# Mutating a nanobody against a TfoX N-terminal domain-containing protein

Target, a TfoX N-terminal domain-containing protein from Alphaproteobacteria: MDDAAIQDLFEGIGQVRTRRMFSGCGVFVGDACFALALRGELYLKVDAASEALFRAAGSTPFTYSRQGREVSLAFWRLPDEALDEPDAAARWGRIALDAARRAKAAKHKPARRPAGRVSAGRASRR

Starting nanobody, numbered sequentially along the chain: QVQLVESGGGVVQPGRSLRLSCAASGSIFSIYLMGWYRQAPGKQRELVASILSLNGKTNYADSVKGRFTISRDNSKNTMYLQMNSLKPEDTAVYYCYAYAEVRVRPGVYVYDQYWGQGTQVTVSS

Modelled complex:
């Protein structure tokens, strides 16, 4: 999937950017990677809070074999329903963006307070 | 703030039925998924059933297929689990679950998961 197709798909989120990552590219809003384009498929960022939703939509994580072991990324296939109507992809993309922002907040450690763990209820940075 | 309140749990004999209810309230703008999880003592919490709000798609654990039915009343933000032909193996605390878009401030919305406090279901002679 090329960059123009990615931007068209997520138009309802606003301006997205792509960067080479892994064997494909990452899709960003600001510094939050909310999707990956891998092997012609799109995968959305998933965390513990959103995992049940993606399972219910019939999605599965990107998985690859490493030294005989199955390894899964925290990026799950774009649900088929995301392509059914104009705003569906944007809704799924915003869900993924929130998961990506929770993941970044959990890793970021401001000098005076822990990120993510005490930021429940913090507004989206968009 | 979002609250999920379960009701309908209890003690029943094997082969009988129970109907669980979960009412969602608070600053909810959209619910995208509702479901039931359960946890027996010493075991991990497992999915029992879920219903996707957009298209009504349901999912069930293999152990409950054909016996349990999840349904939803969108007009009341209420979900139900009809549990028929109950077995001792169904004994657990049942938790209501939702993934929802919630207004945290005027014009500010977030997507997150929410859990109820649970209701006990006990199936024994």
């Amino acid at each position: 999937m090329d960059d123009a197709a990615i931007q068209d798909l997520f138009e309802g989120i606003g301006q997205v950017r792509t960067r080479r990552m892994f064997s494909g590219c990452g899709v960003f809003v600001g510094d939050a990677c909310f999707a990956l384009a891998l092997r012609g498929e799109l995968y959305l960022k998933v965390d513990a809070a959103s995992e049940a939703l993606f399972r219910a939509a019939g999605s599965t994580p990107f998985t690859y074999s490493r030294q005989g072991r199955e390894v899964s990324l925290a990026f799950w296939r774009l649900p088929d329903e995301a392509l059914d109507e104009p705003d569906a992809a944007a809704r799924w993309g915003r869900i993924a963006l929130d998961a990506a922002r929770r993941a970044k907040a959990a890793k970021h450690k401001p000098a005076r307070r822990p990120a993510g763990r005490v930021s429940a209820g913090r507004a989206s940075r968009r | 703030q979002v609250q999920l309140v379960e009701s309908g749990g209890g003690v029943v004999q094997p082969g009988r039925s129970l109907r669980l209810s979960c009412a969602a309230s608070g600053s909810i703008f959209s619910i995208y998924l509702m479901g039931w999880y359960r946890q027996a003592p010493g075991k991990q919490r497992e999915l029992v059933a879920s219903i996707l709000s957009l298209n009504g798609k349901t999912n069930y654990a293999d152990s409950v297929k054909g016996r349990f039915t999840i349904s939803r009343d969108n007009s009341k933000n209420t979900m139900y689990l009809q549990m028929n032909s109950l077995k001792p193996e169904d004994t657990a605390v049942y938790y209501c679950y939702a993934y929802a878009e919630v207004r945290v401030r005027p014009g500010v919305y977030v997507y997150d998961q929410y859990w109820g406090q649970g209701t006990q279901v006990t199936v024994s002679s």

All structures and effects here come from a structure prediction model, and no binding was measured.

## Round 1: Y99W

What happens when the nanobody's CDR3 tyrosine becomes tryptophan?

Prediction: The mutation is predicted to impair binding severely. Tyr99 lies against target Ala49, Ser50, Leu53 and Ile95 and hydrogen-bonds to Arg102. With tryptophan no reliable complex emerges, suggesting that the double ring is too bulky here.

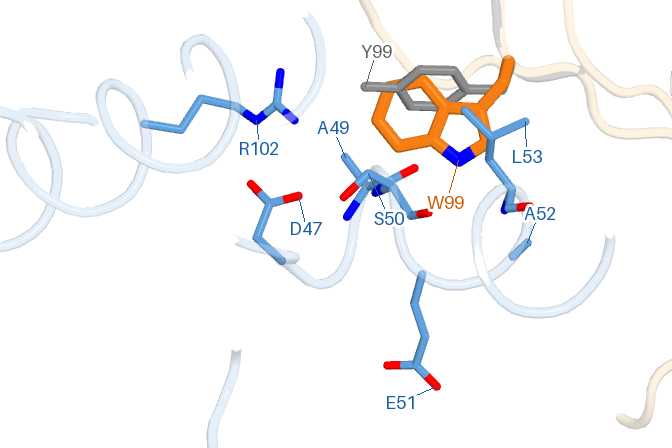
Y99W overlaid on the parent pose near target Ala49, Leu53 and Arg102, with the old side chain gray, the new one orange and target residues blue. Dashes in these pictures mark polar contacts in a single prediction; the text goes by what most predictions agree on, which may be fewer bonds.

## Round 2: K57I

How does isoleucine fare in place of this CDR2 lysine?

Prediction: It ranks lower. Lys57 only grazes target Ala56, Ala57 and Gly58, yet the variant's placement is uncertain. Such light contacts do not explain the loss.

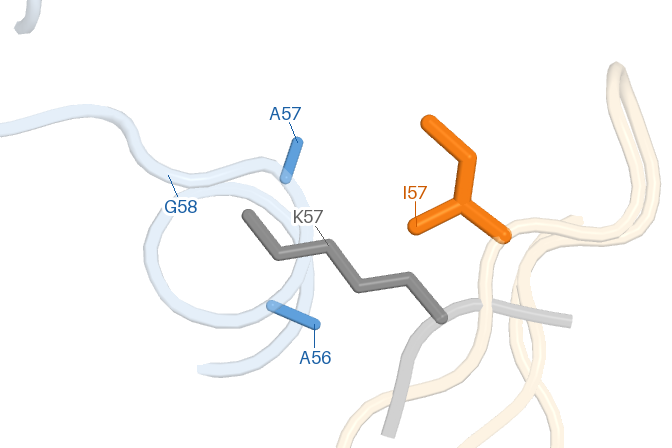
K57I beside target Ala56, Ala57 and Gly58.

## Round 3: N59Q and Y111L

What follows from a longer CDR2 amide and a CDR3 leucine?

Prediction: Predicted affinity decreases. Asn59 hydrogen-bonds to the backbone of target Ala56. Tyr111 covers target Arg94, Ile95 and Asp98, while its backbone hydrogen-bonds to Asp98 and Arg102. The variant has no dependable pose, and either mutation could be responsible.

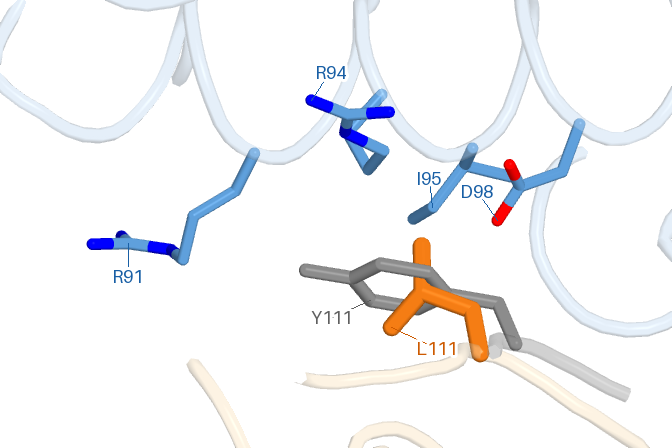
Y111L with target Arg91, Arg94, Ile95 and Asp98.

## Round 4: N59V and Q113F

What if two amides, in CDR2 and CDR3, turn hydrophobic?

Prediction: The predicted effect is negative. Valine cannot make a side-chain hydrogen bond to target Ala56, and phenylalanine adds bulk where Gln113 meets target Ala49. Either might account for the unresolved binding mode.

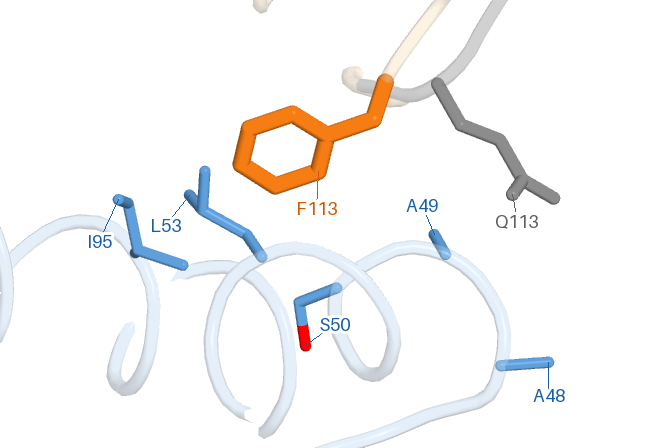
Q113F near target Ala48, Ala49 and Ser50.

## Round 5: S50M and Q113V

How do methionine in CDR2 and valine in CDR3 affect the design?

Prediction: It ranks much lower. The nanobody's Ser50 just brushes target Ala56, so methionine may crowd that spot, while valine may not reach target Ala49 as Gln113 does. With no trustworthy pose, both ideas remain conjecture.

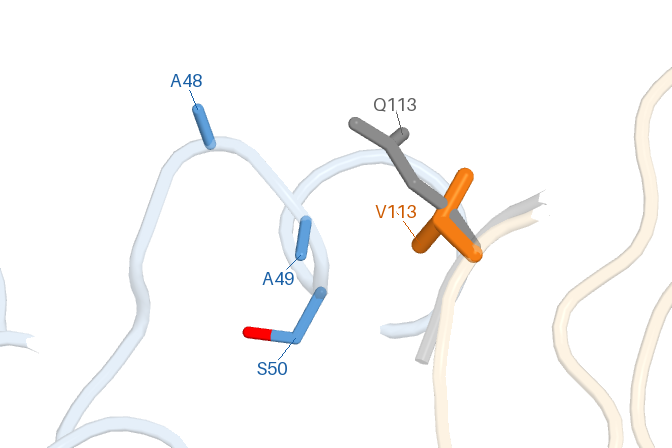
Q113V overlaid on the parent pose beside target Ala48, Ala49 and Ser50.

## Round 6: Y32L and Y111V

What results when tyrosines in CDR1 and CDR3 become aliphatic?

Prediction: The variant is predicted to bind far worse, and its docking is uncertain. Both original rings touch target Ile95. Small, branched valine probably cannot cover the helix as Tyr111 does, although the two mutations cannot be separated.

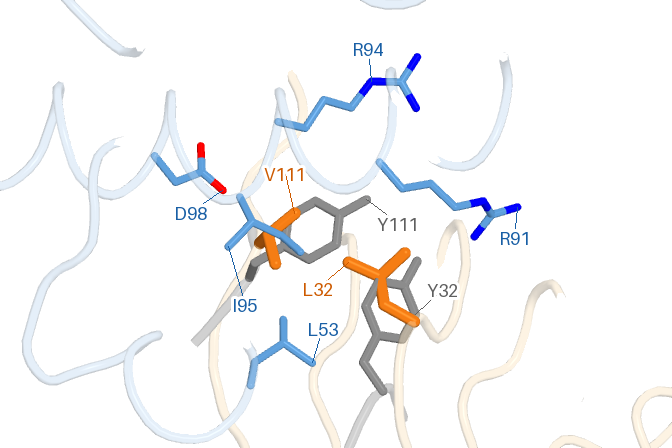
Y32L and Y111V with target Leu53, Arg91, Arg94, Ile95 and Asp98.

## Round 7: L54V

What does shortening this CDR2 leucine to valine do?

Prediction: It is predicted to impair binding. Leu54 makes only glancing contact with target Glu81, Glu85 and Arg91, and the variant finds no settled position. Valine's branching near the backbone may strain the loop.

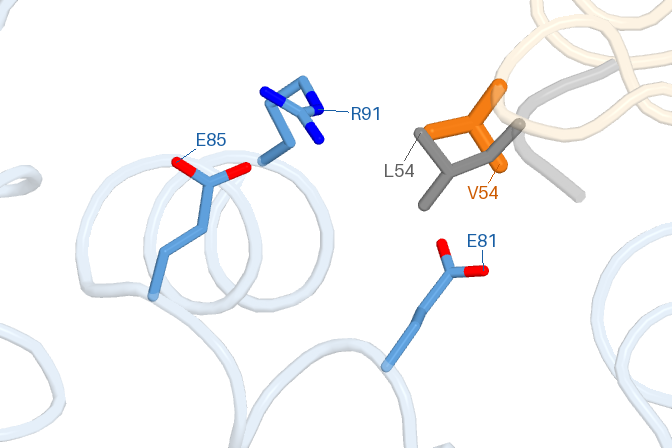
L54V near target Glu81, Glu85 and Arg91.

## Round 8: L52F and Y97E

How does a new CDR2 ring fare alongside a CDR3 acid?

Prediction: Predicted affinity decreases sharply. Leu52 rests against target Ala57, while Tyr97 touches target Ala52 and hydrogen-bonds to the Ala49 backbone. No convincing complex remains. Both extra bulk and a charge beside these alanines could be unfavorable.

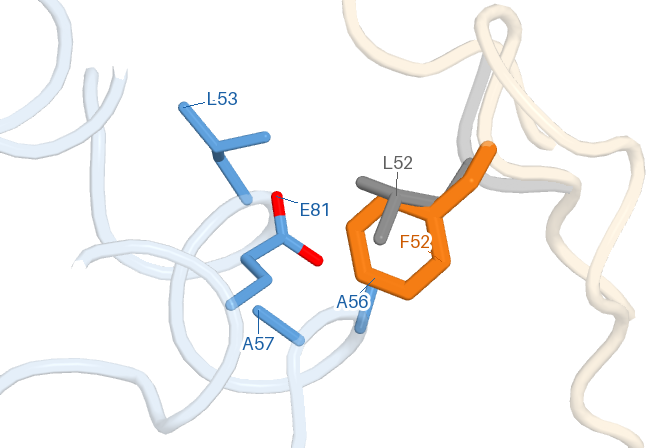
L52F overlaid on the parent pose near target Leu53, Ala56 and Ala57.

## Round 9: L52T

What about threonine alone at that CDR2 position?

Prediction: The predicted effect is strongly negative, and the model cannot place the nanobody reliably. Shorter and more polar, threonine probably cannot replace leucine's hydrophobic contact with target Ala57.

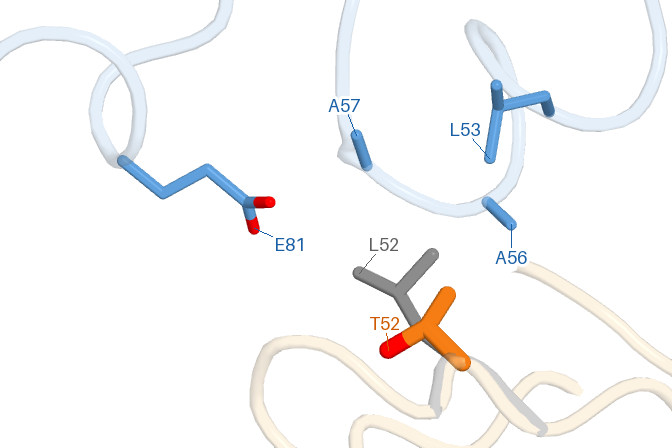
L52T overlaid on the parent pose near target Leu53, Ala56 and Ala57.

## Round 10: L54G and V110I

What comes of removing a CDR2 side chain and enlarging one in CDR3?

Prediction: The pair is predicted to improve binding and enters the parent sequence. The pose shifts: Gly54 keeps only a faint contact with target Glu81, and Ile110 skims target Arg117 as well as the Asp98 that valine grazed. Loop flexibility or added reach may help, but neither mutation is isolated.

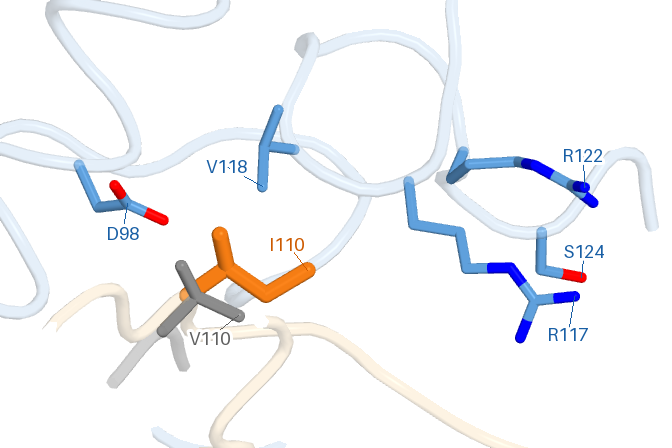
V110I with target Asp98, Arg117 and Val118.

## Round 11: N59V and Y99Q

How does the updated parent sequence respond to valine in CDR2 and glutamine in CDR3?

Prediction: The variant ranks far lower and has no credible pose. It gives up both Asn59's hydrogen bond to target Ala56 and the ring lying against target Ala49, Ser50, Leu53 and Ile95. Glutamine probably suits that largely nonpolar patch poorly, but valine may contribute too.

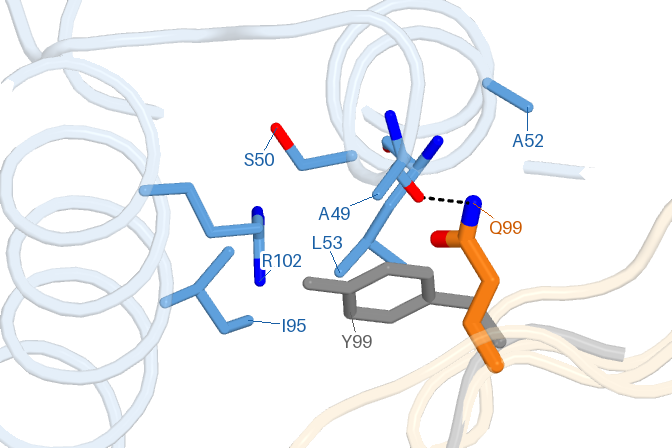
Y99Q with target Ala49, Ser50, Leu53 and Ile95.

## Round 12: F29R

What does arginine do in place of this CDR1 phenylalanine?

Prediction: Predicted affinity decreases. Neither residue touches the target consistently, so the effect seems indirect. As the nanobody moves, Tyr32 meets target Arg91 and Asp112 forms a salt bridge with target Arg102, but Asn55 loses its hydrogen bond to target Glu81.

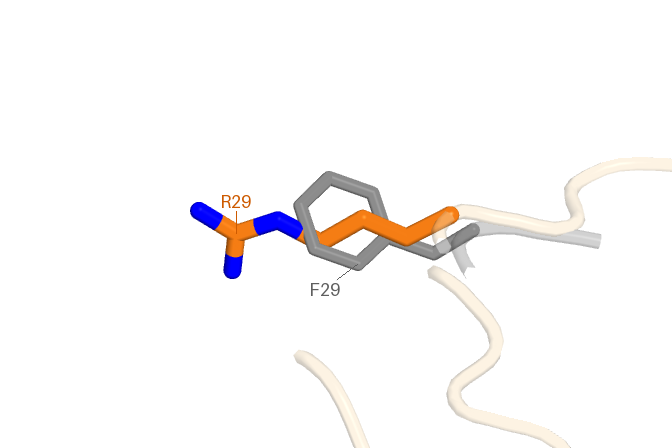
F29R, with no target residue close enough to draw.

## Round 13: Y32Q

What happens when glutamine replaces the CDR1 tyrosine?

Prediction: The design is predicted to bind far better, and the parent sequence adopts Gln32. Like tyrosine at this stage, glutamine contacts target Leu53, but the nanobody repositions. Its Glu101 and Asp112 form salt bridges with target Arg94 and Arg102, respectively, and Tyr111 reaches target Arg91. Asn55's bond to target Glu81 disappears.

The slimmer side chain may let CDR3 settle against the arginine-rich helix. F29R also gains the Asp112 bridge yet ranks lower, so that bridge alone seems insufficient.

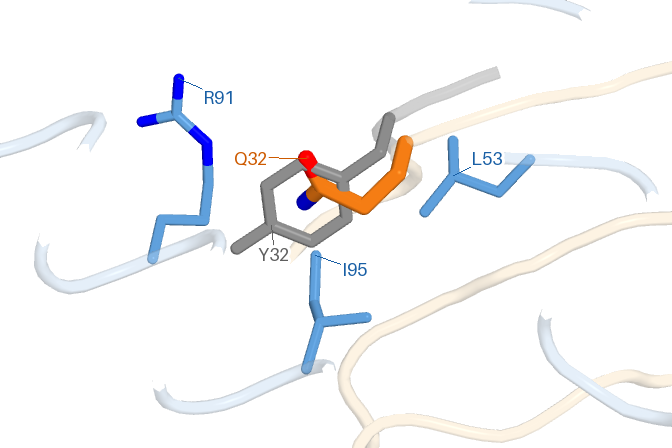
Y32Q with target Leu53, Arg91 and Ile95.

## Round 14: I110A

What is the effect of trimming this CDR3 isoleucine to alanine?

Prediction: It ranks lower. Ile110 now leans on target Asp98 and Arg125, whereas alanine merely brushes Asp98. The pose moves, and the Glu101 bridge to target Arg94 and Tyr111's contact with target Arg91 vanish, suggesting that isoleucine helps brace the loop.

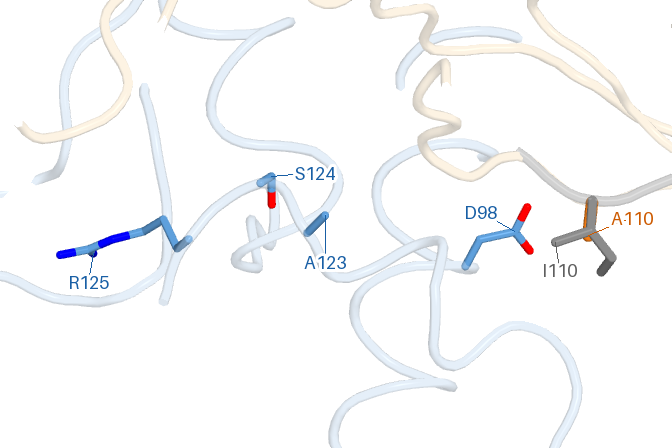
I110A with target Asp98, Ser124 and Arg125.

## Round 15: Y97R and Y109F

What if two CDR3 tyrosines become arginine and phenylalanine?

Prediction: The predicted effect is negative. Arg97 hydrogen-bonds to the backbone of target Ala48 as well as Ala49, but lacks tyrosine's contact with Ala52. Phe109 makes a backbone hydrogen bond to target Arg94, which Tyr109 only grazed, while Tyr111 leaves target Arg91. The added bonds apparently do not repay the lost packing.

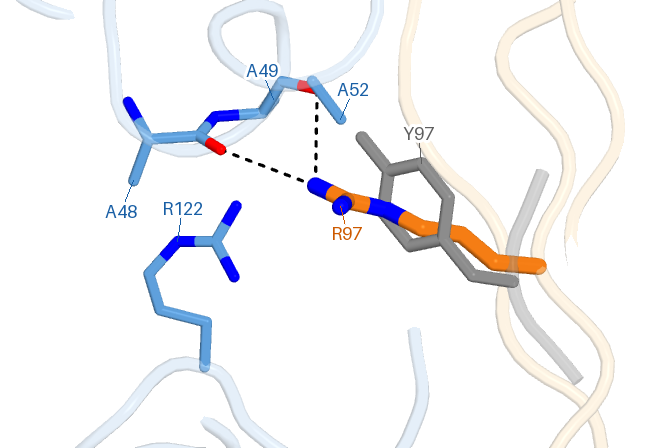
Y97R with target Ala48, Ala49 and Ala52.

## Round 16: L33K and L52R

How do positive charges fare in place of leucines in CDR1 and CDR2?

Prediction: They are predicted to impair binding greatly, leaving the arrangement undefined. Leu33 contacts target Ala52, Leu53 and Ala56, and Leu52 contacts Ala56 and Ala57. This nonpolar helix face probably offers neither charge a partner.

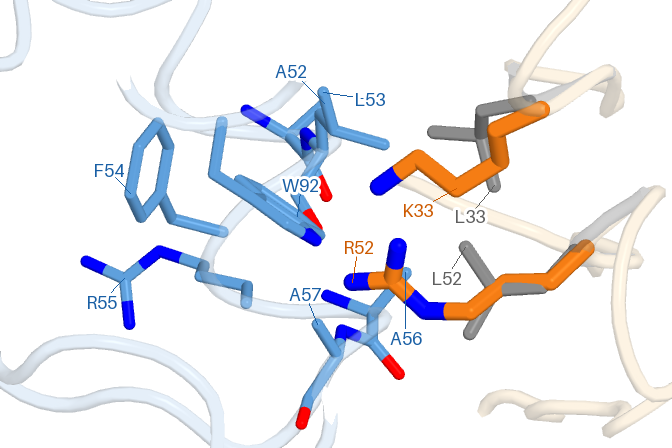
L33K and L52R overlaid on the parent pose near target Ala52, Leu53, Ala56 and Ala57.

## Round 17: L52F

What does this CDR2 phenylalanine do on its own?

Prediction: The variant is predicted to bind worse. Phe52 keeps leucine's contacts with target Ala56 and Ala57 and adds Leu53, but the pose shifts. The ring may displace the nanobody, so wider contact need not mean a better fit.

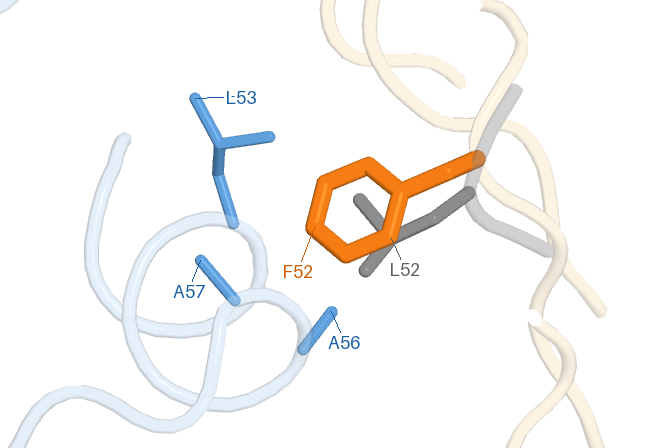
L52F with target Leu53, Ala56 and Ala57.

## Round 18: Y99F

What follows from removing this CDR3 tyrosine's hydroxyl?

Prediction: Predicted affinity increases, and Phe99 joins the parent sequence. In a shifted pose, the ring still meets target Ala49, Ser50, Leu53 and Ile95 but no longer hydrogen-bonds to Arg102. Considered with the tryptophan and glutamine variants, this suggests that a single aromatic ring matters more than the bond.

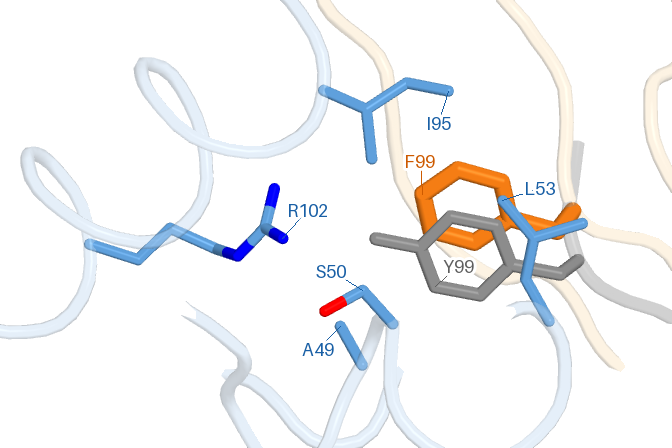
Y99F with target Ala49, Ser50, Leu53, Ile95 and Arg102.

## The resulting design

The best design carries Y32Q, L54G, Y99F and V110I. It ranks far above the start, and its interface is predicted with confidence.

Final sequence: QVQLVESGGGVVQPGRSLRLSCAASGSIFSIQLMGWYRQAPGKQRELVASILSGNGKTNYADSVKGRFTISRDNSKNTMYLQMNSLKPEDTAVYYCYAFAEVRVRPGVYIYDQYWGQGTQVTVSS

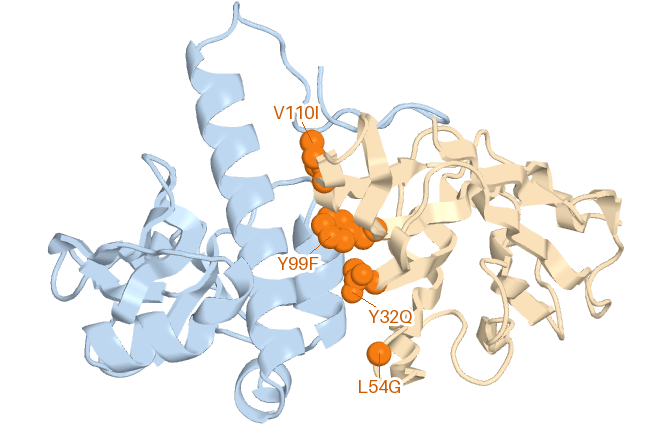
The final complex, with the target pale blue, the nanobody pale orange and the mutated side chains as orange spheres.

## What this target wants

The predictions favor close-fitting, uncharged side chains over the target's Ala49 to Ala57 stretch. On the nanobody, these are leucines at 33 and 52, phenylalanine at 99, glutamines at 32 and 113, and Tyr97, which also hydrogen-bonds to the target backbone.

On the target helix running from Arg91 to Arg102, they favor the nanobody's Tyr111 lying along the surface, with Glu101 and Asp112 pairing with arginines. Isoleucine is preferred to alanine at neighboring position 110, and Gly54 is supported only in combination with Ile110.

They disfavor tryptophan at nanobody position 99, threonine or phenylalanine at 52, and valine at 54, as well as K57I and F29R. Paired mutations also caution, less conclusively, against charges facing the nonpolar helix and against replacing Asn59, Tyr111 or Gln113.